Designing an antibody against 7,8-dihydroneopterin aldolase

The starting design is an antibody Fv, with heavy (HC) and light (LC) variable domains, set against 7,8-dihydroneopterin aldolase from the Bacteroidota/Chlorobiota group. All structures and outcomes here are computed rather than measured, and real binding may differ.

Target sequence: MGTVALEGIEIFAYHGTSDEEQKIGNKFSIDVTIQTDFLEAARLDRLRDTVNYEVVYKVVVEVMSKPSRLLEHIAYNIIEGLRATYPNVESIEVSVSKFNPPVGGVCARSRITMKG

Starting design: VH: EVQLLESGGGLVQPGGSLRLSCAASGFTVRSYTMNWVRQAPGKGLEWVSSISLGDGTTYYADSLKGRFTISRDNSKNTLYLQMNSLRAEDTAVYYCARRKFFPIDIWGQGTLVTVSS VL: QSVLTQPPSASGTPGQRVTISCTGTSSDLGENTAVSWYQQLPGTAPKLLIYGNSRRPSGVPNRFSGSKSGTSASLAISGLRSEDFADYYCGTTDLIKDVMVFGGGTRLEIK

Modelled complex:
Amino acid sequence: MGTVALEGIEIFAYHGTSDEEQKIGNKFSIDVTIQTDFLEAARLDRLRDTVNYEVVYKVVVEVMSKPSRLLEHIAYNIIEGLRATYPNVESIEVSVSKFNPPVGGVCARSRITMKG
Amino acid sequence: EVQLLESGGGLVQPGGSLRLSCAASGFTVRSYTMNWVRQAPGKGLEWVSSISLGDGTTYYADSLKGRFTISRDNSKNTLYLQMNSLRAEDTAVYYCARRKFFPIDIWGQGTLVTVSS
Amino acid sequence: QSVLTQPPSASGTPGQRVTISCTGTSSDLGENTAVSWYQQLPGTAPKLLIYGNSRRPSGVPNRFSGSKSGTSASLAISGLRSEDFADYYCGTTDLIKDVMVFGGGTRLEIK
Repeated sequence: MGTVALEGIEIFAYHGTSDEEQKIGNKFSIDVTIQTDFLEAARLDRLRDTVNYEVVYKVVVEVMSKPSRLLEHIAYNIIEGLRATYPNVESIEVSVSKFNPPVGGVCARSRITMKG
Repeated sequence: EVQLLESGGGLVQPGGSLRLSCAASGFTVRSYTMNWVRQAPGKGLEWVSSISLGDGTTYYADSLKGRFTISRDNSKNTLYLQMNSLRAEDTAVYYCARRKFFPIDIWGQGTLVTVSS
Repeated sequence: QSVLTQPPSASGTPGQRVTISCTGTSSDLGENTAVSWYQQLPGTAPKLLIYGNSRRPSGVPNRFSGSKSGTSASLAISGLRSEDFADYYCGTTDLIKDVMVFGGGTRLEIK
């Protein structure tokens, strides 16, 4: 059992709880960590026997291309998309961060982390 | 409420051309990889072409390379298939299809293309 | 070229359970791939029935179930009904190349 991770994915996207926020857009960071058995891929040097992080990136981009209100919804959809693609992985952990969130003061980011 | 509606099918002579359209409603085509899938009469499903979400990279079945062109108009929320140099074996119902991550989750009703003299 | 193999036909009687197989190579249907199933009722477009090997979209009855082991996937239909008469297709997607592959289809007859 091992870990495949794709971290620090930065995407400008149009998520937010208000229509104005969704109109303006913001920068987001996504981290994905997948617990899976890739011993066979490691022994045989075969990409098909492990999680392809290029595929993980494409799932993230697909979720981020459609406006959501909540960071939790973004993370939920990423987990669902990855489970639809890699149903046999042990666990998936997703962190979604919004930079400079509109909280009425200076704050570097808000983040949620979801495991599924 | 999410819907795909194909149009532009019909009878065409071998060597001819036809452009299929697929109007999407309830979602934004740019946000999904969109596909054409065809089904010859009495036969199974055959993937034809896709256009990737976002940047619009296009892919084609090997047997069709060079004759068909997939495109989209994001302002009209519409997918297209330009079919040139048509042959009898291209006779099929052509489905517009939305892929959501891995599966096709939404199919259109299909439009029949008949290639015959 | 990638090929997903299904039996061309299957049959059962109302109330029975039937399974439809889908087999491929490790490159098409290996351990880290997922299978989708589509139902095509006579004269209609296909409809998504199962995705992610075993997950059902909203609105699909739980008498439809899917599984995958090795390079073989199965669609199981329990409590067969006359409205289950359809063609059933398995399918996979290469998410890097955005290419899809379908099985040849299985015509399910209800007797």

Numbering is sequential along each chain, not by an antibody scheme. Antibody residues carry HC or LC; all others are the target's.

The Fv sits across two target helices and their neighboring loops. HC Phe101 lies between the helices, against Val59, Glu62, Val63 and Gly81, with HC Phe102 on Thr85. LC Leu95 covers Val55 and Thr85, while LC Asn32 reaches loop residues Asp49, Thr50 and Tyr86. Salt bridges join LC Arg55 to Glu80 and LC Asp98 to Lys58.

1. Q: Which way does HC Thr28→Ile move predicted binding? A: Neither way. This CDR-H1 position makes no lasting contact with the target as threonine or isoleucine, so the added hydrophobic surface seems to have nothing to cover. The starting design remains the running best.

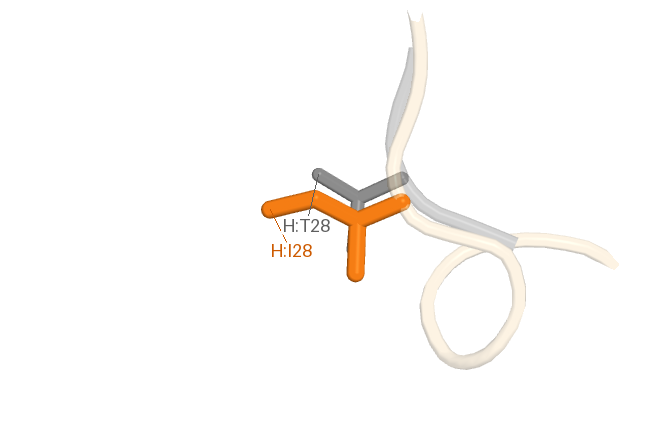
HC Thr28→Ile, with no target residue near enough to draw; in close-ups, old side chains are gray, new ones orange and target residues blue. Only one of the repeated predictions is pictured each time, with dashes for its possible hydrogen bonds; the text follows the consensus of the predictions, so the two can differ.

2. Q: Does LC Glu31→His do anything to predicted binding? A: Not really. In CDR-L1, glutamate makes a backbone hydrogen bond with Asn88, whereas histidine only grazes Arg48 and Asp49. That bond appears dispensable in this setting. The change is not kept.

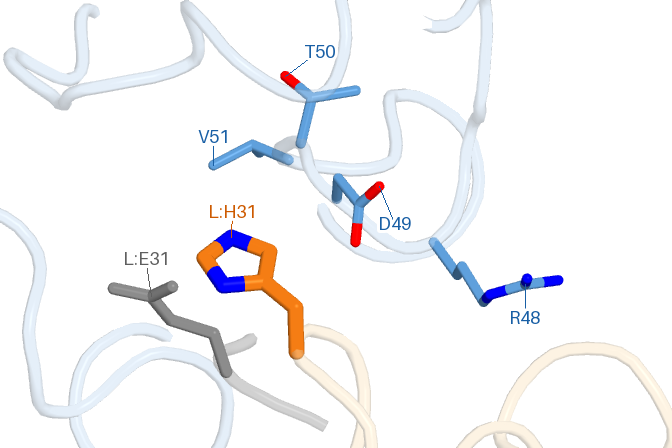
LC Glu31→His beside Arg48, Asp49, Thr50 and Val51.

3. Q: Is the LC Ile96→Val variant predicted to bind more tightly than the running best? A: No, binding is essentially unchanged. The shorter CDR-L3 side chain gives up contact with Glu54 and Val55 but preserves the backbone hydrogen bond to Lys58, suggesting that the lost packing contributes little. Isoleucine stays.

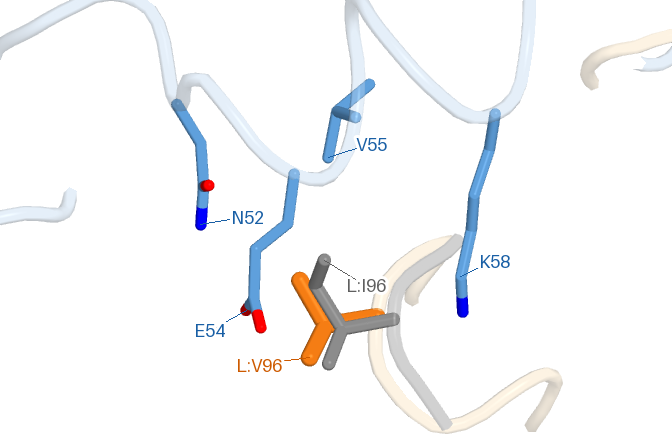
LC Ile96→Val with Asn52, Glu54, Val55 and Lys58.

4. Q: Is HC Leu53→Glu a good or bad idea for predicted binding? A: A bad one; binding drops. The CDR-H2 leucine rests against Glu62. Glutamate still touches that residue but brings one negative charge close to another, and repulsion is the likely cost. Leucine stays.

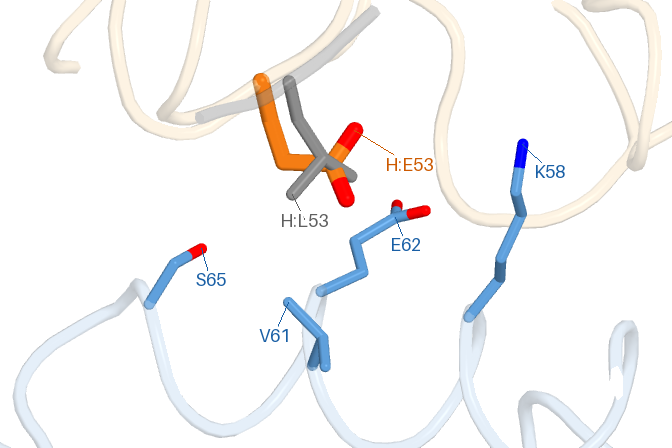
HC Leu53→Glu facing Lys58, Val61, Glu62 and Ser65.

5. Q: How does a design with HC Ser31→Gly, HC Phe102→Tyr and LC Asp28→Ile compare with the running best? A: It is predicted to bind more tightly. In CDR-H1, serine's hydrogen bonds with Ser65 give way to a backbone bond between glycine and Lys66. The CDR-H3 tyrosine lies on Thr85 as phenylalanine did, and LC position 28 stays clear of the target. Elsewhere, LC Asn53 meets Pro87, and LC Arg55 nears the similarly charged Arg83. No single change can take the credit, and all three enter the new running best.

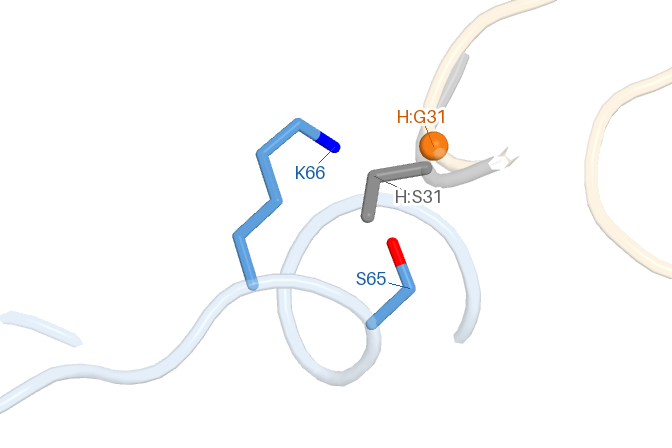
HC Ser31→Gly next to Ser65 and Lys66.

6. Q: Which way do LC Ser27→Ile, LC Ala34→Leu and LC Leu95→Phe move predicted binding? A: Downward. In CDR-L1, isoleucine loses serine's contact with Arg48, and leucine meets Ala84 and Thr85 where alanine met Pro87. The CDR-L3 phenylalanine retains Val55 and the Lys58 backbone bond but trades Thr85 for packing against Lys58 and Val59. HC Gly31 gains a bond to Ser65, but HC Arg99 approaches the positive Lys58, and LC Asn32 lets go of Asp49, Thr50 and Tyr86. The added bulk may displace CDR-L1. None of the changes is kept.

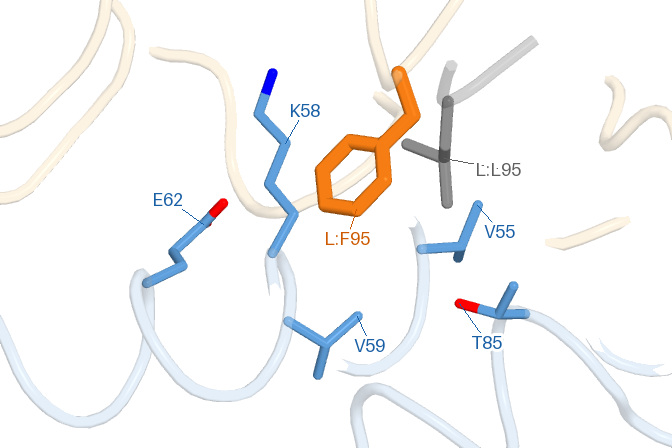
LC Leu95→Phe among Val55, Lys58, Val59, Glu62 and Thr85.

7. Q: Do HC Phe101→Ile, LC Asn32→Met and LC Ala34→Met affect predicted binding? A: Yes, they weaken it greatly, and the Fv cannot be placed reliably. They remove the CDR-H3 ring between the helices, the asparagine bonded to the Arg48 and Asp49 backbone, and the small side chain against Pro87. Losing the ring is a plausible cause, but it is not isolated. The running best stands.

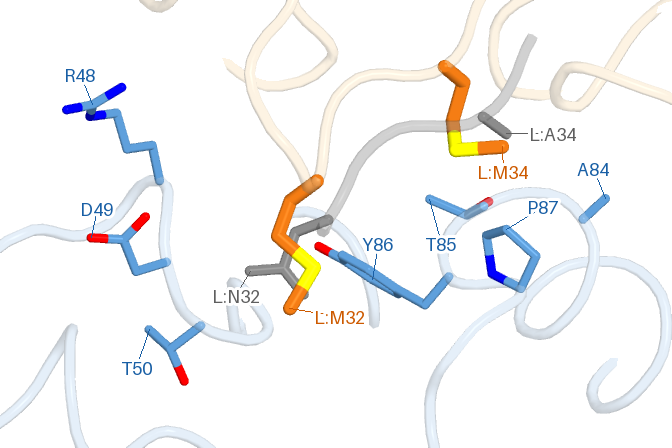
LC Asn32→Met and LC Ala34→Met near Arg48, Asp49, Thr50, Ala84, Thr85, Tyr86 and Pro87.

8. Q: Is the LC Asn32→Leu variant predicted to bind more tightly than the running best? A: Yes. Leucine gives up asparagine's hydrogen bonds to the Arg48 and Asp49 backbone, keeps Thr50 and Tyr86, and adds Val51. A compact, branched hydrocarbon seems to fit these nonpolar surfaces well enough to outweigh the lost bonds. This becomes the running best.

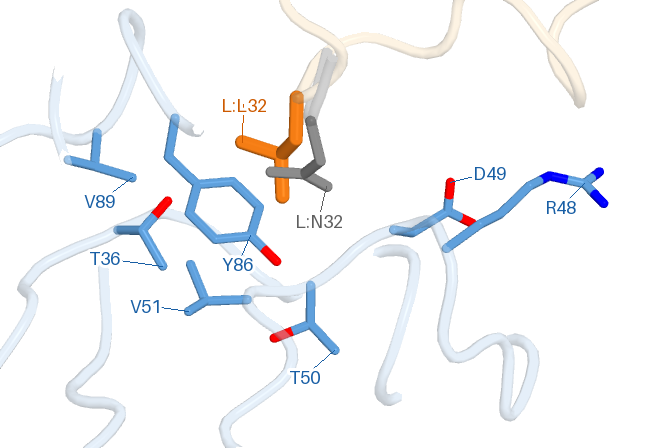
LC Asn32→Leu with Thr36, Arg48, Asp49, Thr50, Val51, Tyr86 and Val89.

9. Q: Are LC Arg55→Tyr, LC Ile96→Leu and LC Asp98→Arg a good or bad idea for predicted binding? A: Bad; it drops steeply, with no dependable docking. Tyrosine cannot make the CDR-L2 salt bridge to Glu80. In CDR-L3, leucine reshapes a side chain lying against Asn52, Glu54 and Val55, and arginine puts a positive charge where aspartate now just brushes Lys58. The charge changes are plausible culprits, though their shares are unknown. All three are discarded.

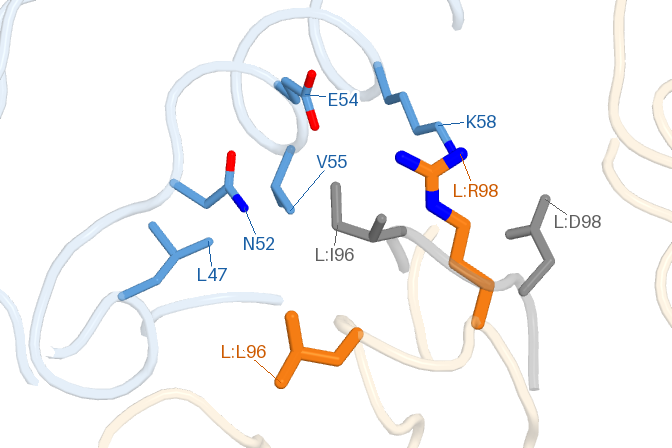
LC Ile96→Leu and LC Asp98→Arg, laid onto the earlier design's pose, with Leu47, Asn52, Glu54, Val55 and Lys58.

10. Q: How does the LC Leu32→Thr variant compare with the running best? A: It is predicted to bind more weakly. Threonine hydrogen-bonds to the Arg48 backbone and touches Asp49, Thr50 and Tyr86, but misses Val51, and LC Glu31 loses its bond to Asn88. A smaller, polar side chain probably fills this spot less well. Leucine stays.

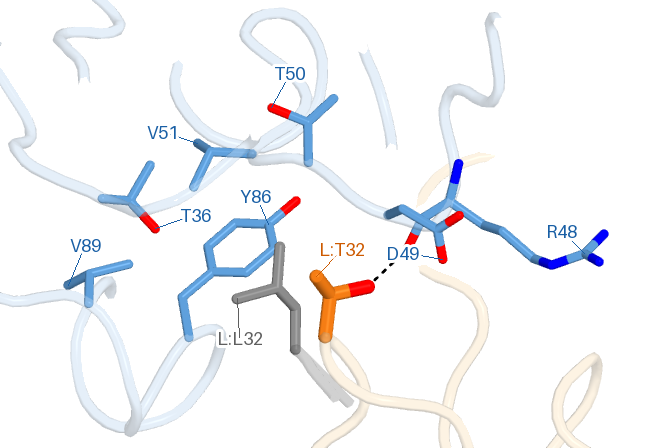
LC Leu32→Thr with Thr36, Arg48, Asp49, Thr50, Val51, Tyr86 and Val89.

11. Q: Which way do HC Tyr32→Asn, HC Phe101→Asp and LC Arg55→Met move predicted binding? A: Sharply downward, leaving the complex's arrangement uncertain. They remove a CDR-H1 ring from Lys66, the ring between the helices, and the Glu80 salt bridge. Aspartate would also bring negative charge to a largely nonpolar site beside Glu62. Any of these could contribute, and none is kept.

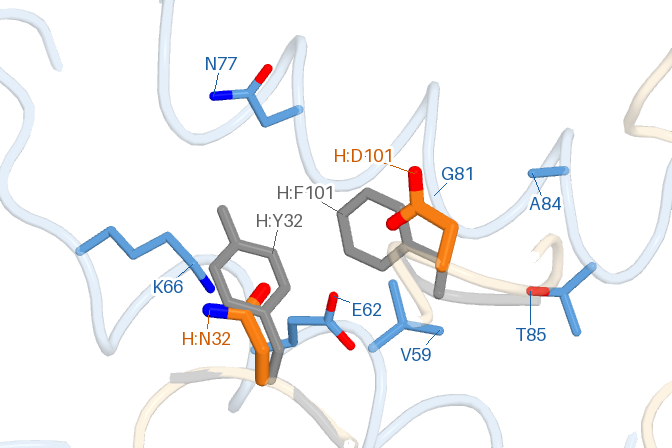
HC Phe101→Asp and HC Tyr32→Asn, laid onto the earlier design's pose, with Val59, Glu62, Lys66, Asn77, Gly81, Ala84 and Thr85.

12. Q: Do HC Arg99→His, HC Tyr102→Asn and LC Gly52→Ile do anything to predicted binding? A: Yes, they weaken it severely, and no trustworthy placement emerges. Arginine only skims Glu62, but tyrosine covers Thr85, and the CDR-L2 glycine lies just off Ala84 and Pro87. Losing the ring or crowding the glycine's space could each be responsible. The running best stands.

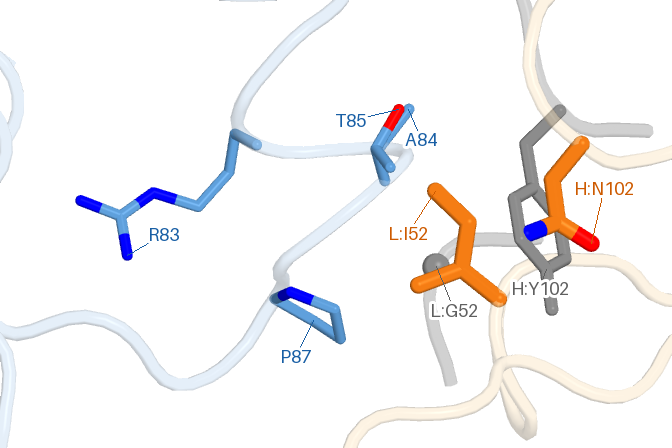
LC Gly52→Ile and HC Tyr102→Asn near Arg83, Ala84, Thr85 and Pro87.

13. Q: Is a design with HC Lys100→Gln, LC Pro57→Ala and LC Lys97→Thr predicted to bind more tightly than the running best? A: No, far more weakly. HC position 100, in CDR-H3, grazes Glu62 both before and after, and neither LC position holds a contact in either form. The contacts do not explain the loss. The changes are dropped.

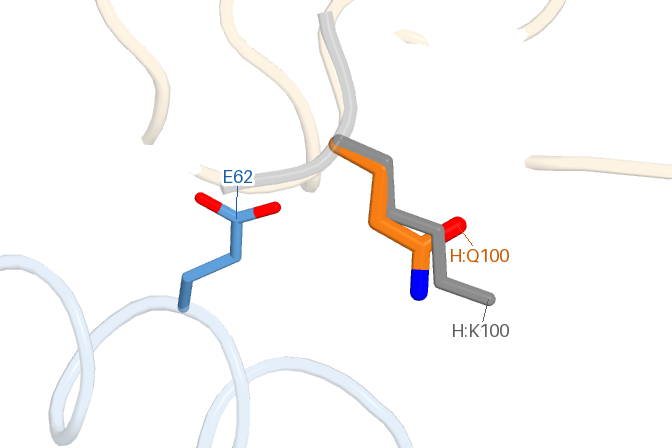
HC Lys100→Gln beside Glu62.

14. Q: Are HC Tyr32→Asp, HC Leu53→Arg and LC Glu31→Gln a good or bad idea for predicted binding? A: Bad; it falls a long way, and the docking becomes unreliable. The original residues contact Lys66, Glu62 and Asn88, respectively. On paper, aspartate complements Lys66 and arginine complements Glu62, but charge may be a poor substitute for the existing packing. The effects cannot be separated, and none of the changes is kept.

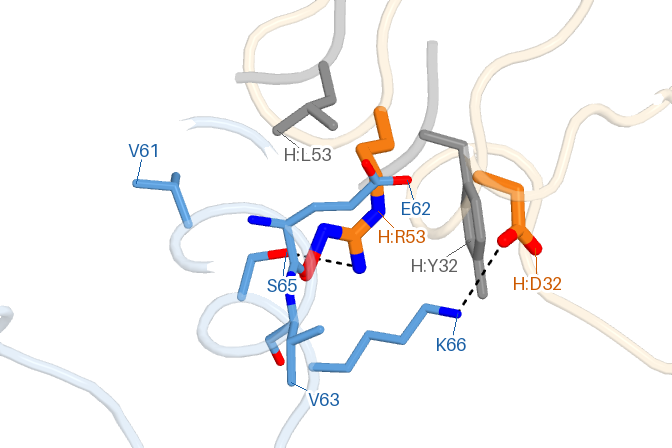
HC Leu53→Arg and HC Tyr32→Asp with Val61, Glu62, Val63, Ser65 and Lys66.

15. Q: How does the LC Arg55→Leu variant compare with the running best? A: It is predicted to bind more weakly. Arginine pairs with Glu80 despite sitting near Arg83, whereas leucine makes only a glancing contact with Ala84. The salt bridge seems worth more than relief from the neighboring positive charge, consistent with designs 9 and 11. Arginine stays.

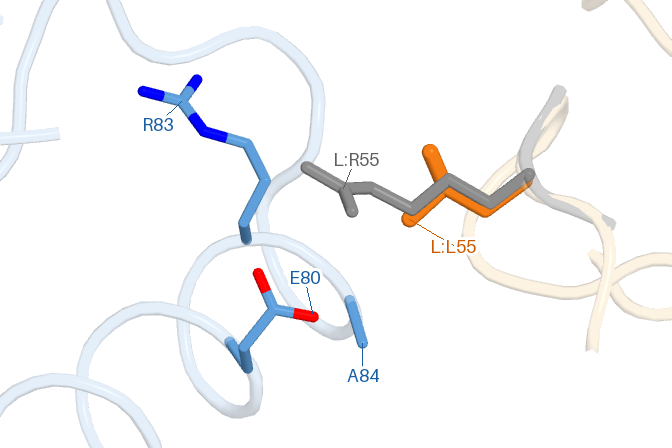
LC Arg55→Leu near Glu80, Arg83 and Ala84.

16. Q: Which way does LC Leu32→Trp move predicted binding? A: Downward. Tryptophan keeps Thr50, Val51 and Tyr86, extends to Thr36, Arg48 and Asp49, and hydrogen-bonds to the Asp49 backbone, while LC Glu31 loses Asn88. The large ring may nudge CDR-L1 out of place. Together with asparagine and threonine, it suggests that fit matters more here than extra contacts or hydrogen bonds. Leucine stays.

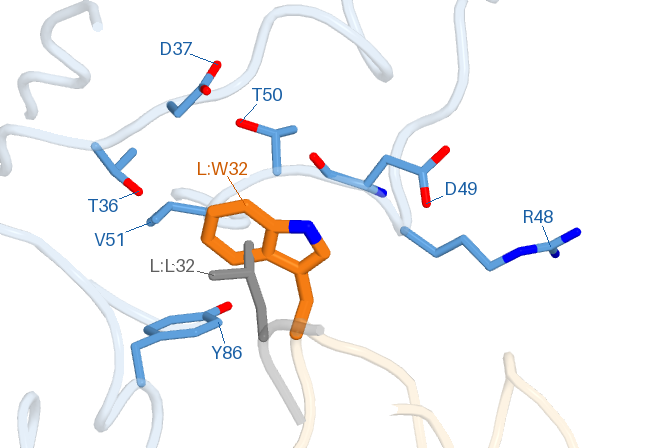
LC Leu32→Trp with Thr36, Asp37, Arg48, Asp49, Thr50, Val51 and Tyr86.

17. Q: Does HC Pro103→Thr do anything to predicted binding? A: Yes, it strengthens it. Neither residue settles against the target, but HC Tyr102 gains Val55, LC Leu95 gains Tyr86, and LC Asp94 forms a salt bridge with Arg48. In exchange, LC Leu95 loses its backbone bond to Lys58, and LC Ile96 leaves Glu54 and Val55. Removing proline's backbone constraint may let CDR-H3 and the adjacent CDR-L3 reseat. The change is kept.

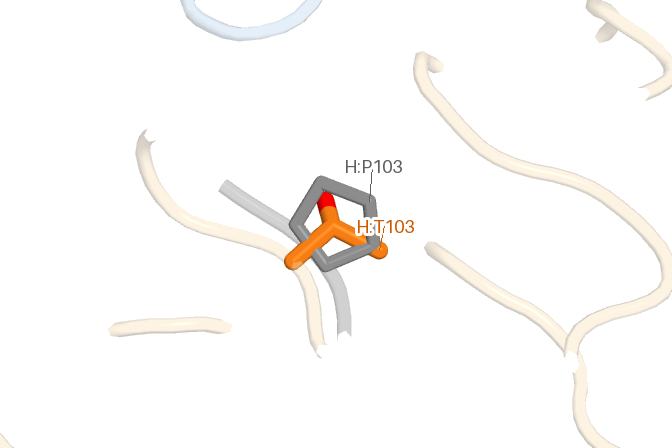
HC Pro103→Thr, with no target residue near enough to draw.

Design 17 is the best overall, with a confidently modelled interface and far better predicted binding than the start. It carries HC Ser31→Gly, HC Phe102→Tyr, HC Pro103→Thr, LC Asp28→Ile and LC Asn32→Leu.

Final design: VH: EVQLLESGGGLVQPGGSLRLSCAASGFTVRGYTMNWVRQAPGKGLEWVSSISLGDGTTYYADSLKGRFTISRDNSKNTLYLQMNSLRAEDTAVYYCARRKFYTIDIWGQGTLVTVSS VL: QSVLTQPPSASGTPGQRVTISCTGTSSILGELTAVSWYQQLPGTAPKLLIYGNSRRPSGVPNRFSGSKSGTSASLAISGLRSEDFADYYCGTTDLIKDVMVFGGGTRLEIK

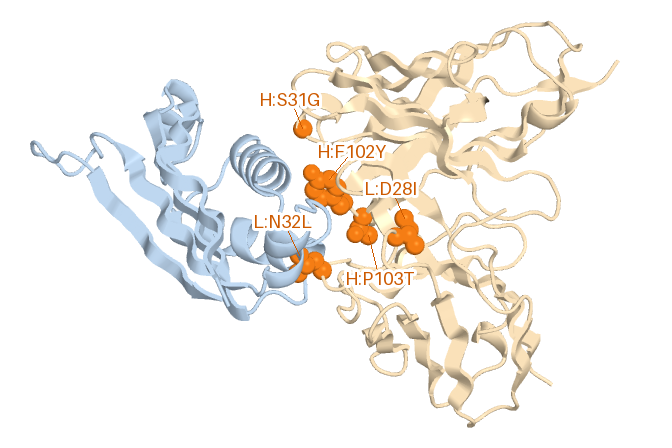
The final complex, with the target pale blue, the binder pale orange and side chains that differ from the start as orange spheres.

The predictions favor an aromatic and hydrophobic center: HC Phe101 between the helices, with HC Tyr102 and LC Leu95 over Val55 and Thr85. HC Tyr32 covers Lys66 nearby. Every design that loses one of these rings is predicted to bind far more weakly, although each carries other changes too.

Single changes give firmer guidance. The predictions favor a medium-sized hydrophobic side chain at LC Leu32 against Thr50 and Tyr86, a positive one at LC Arg55 for Glu80, leucine over glutamate at HC position 53, and threonine over proline at HC position 103. In the final model, LC Asp94 and LC Asp98 also pair with Arg48 and Lys58, though neither is tested alone.

The predictions argue against negative charge facing Glu62, giving up the Glu80 salt bridge, and polar or oversized residues at LC position 32. More tentatively, they favor keeping LC Ala34 and LC Gly52 small where they meet the target around Pro87.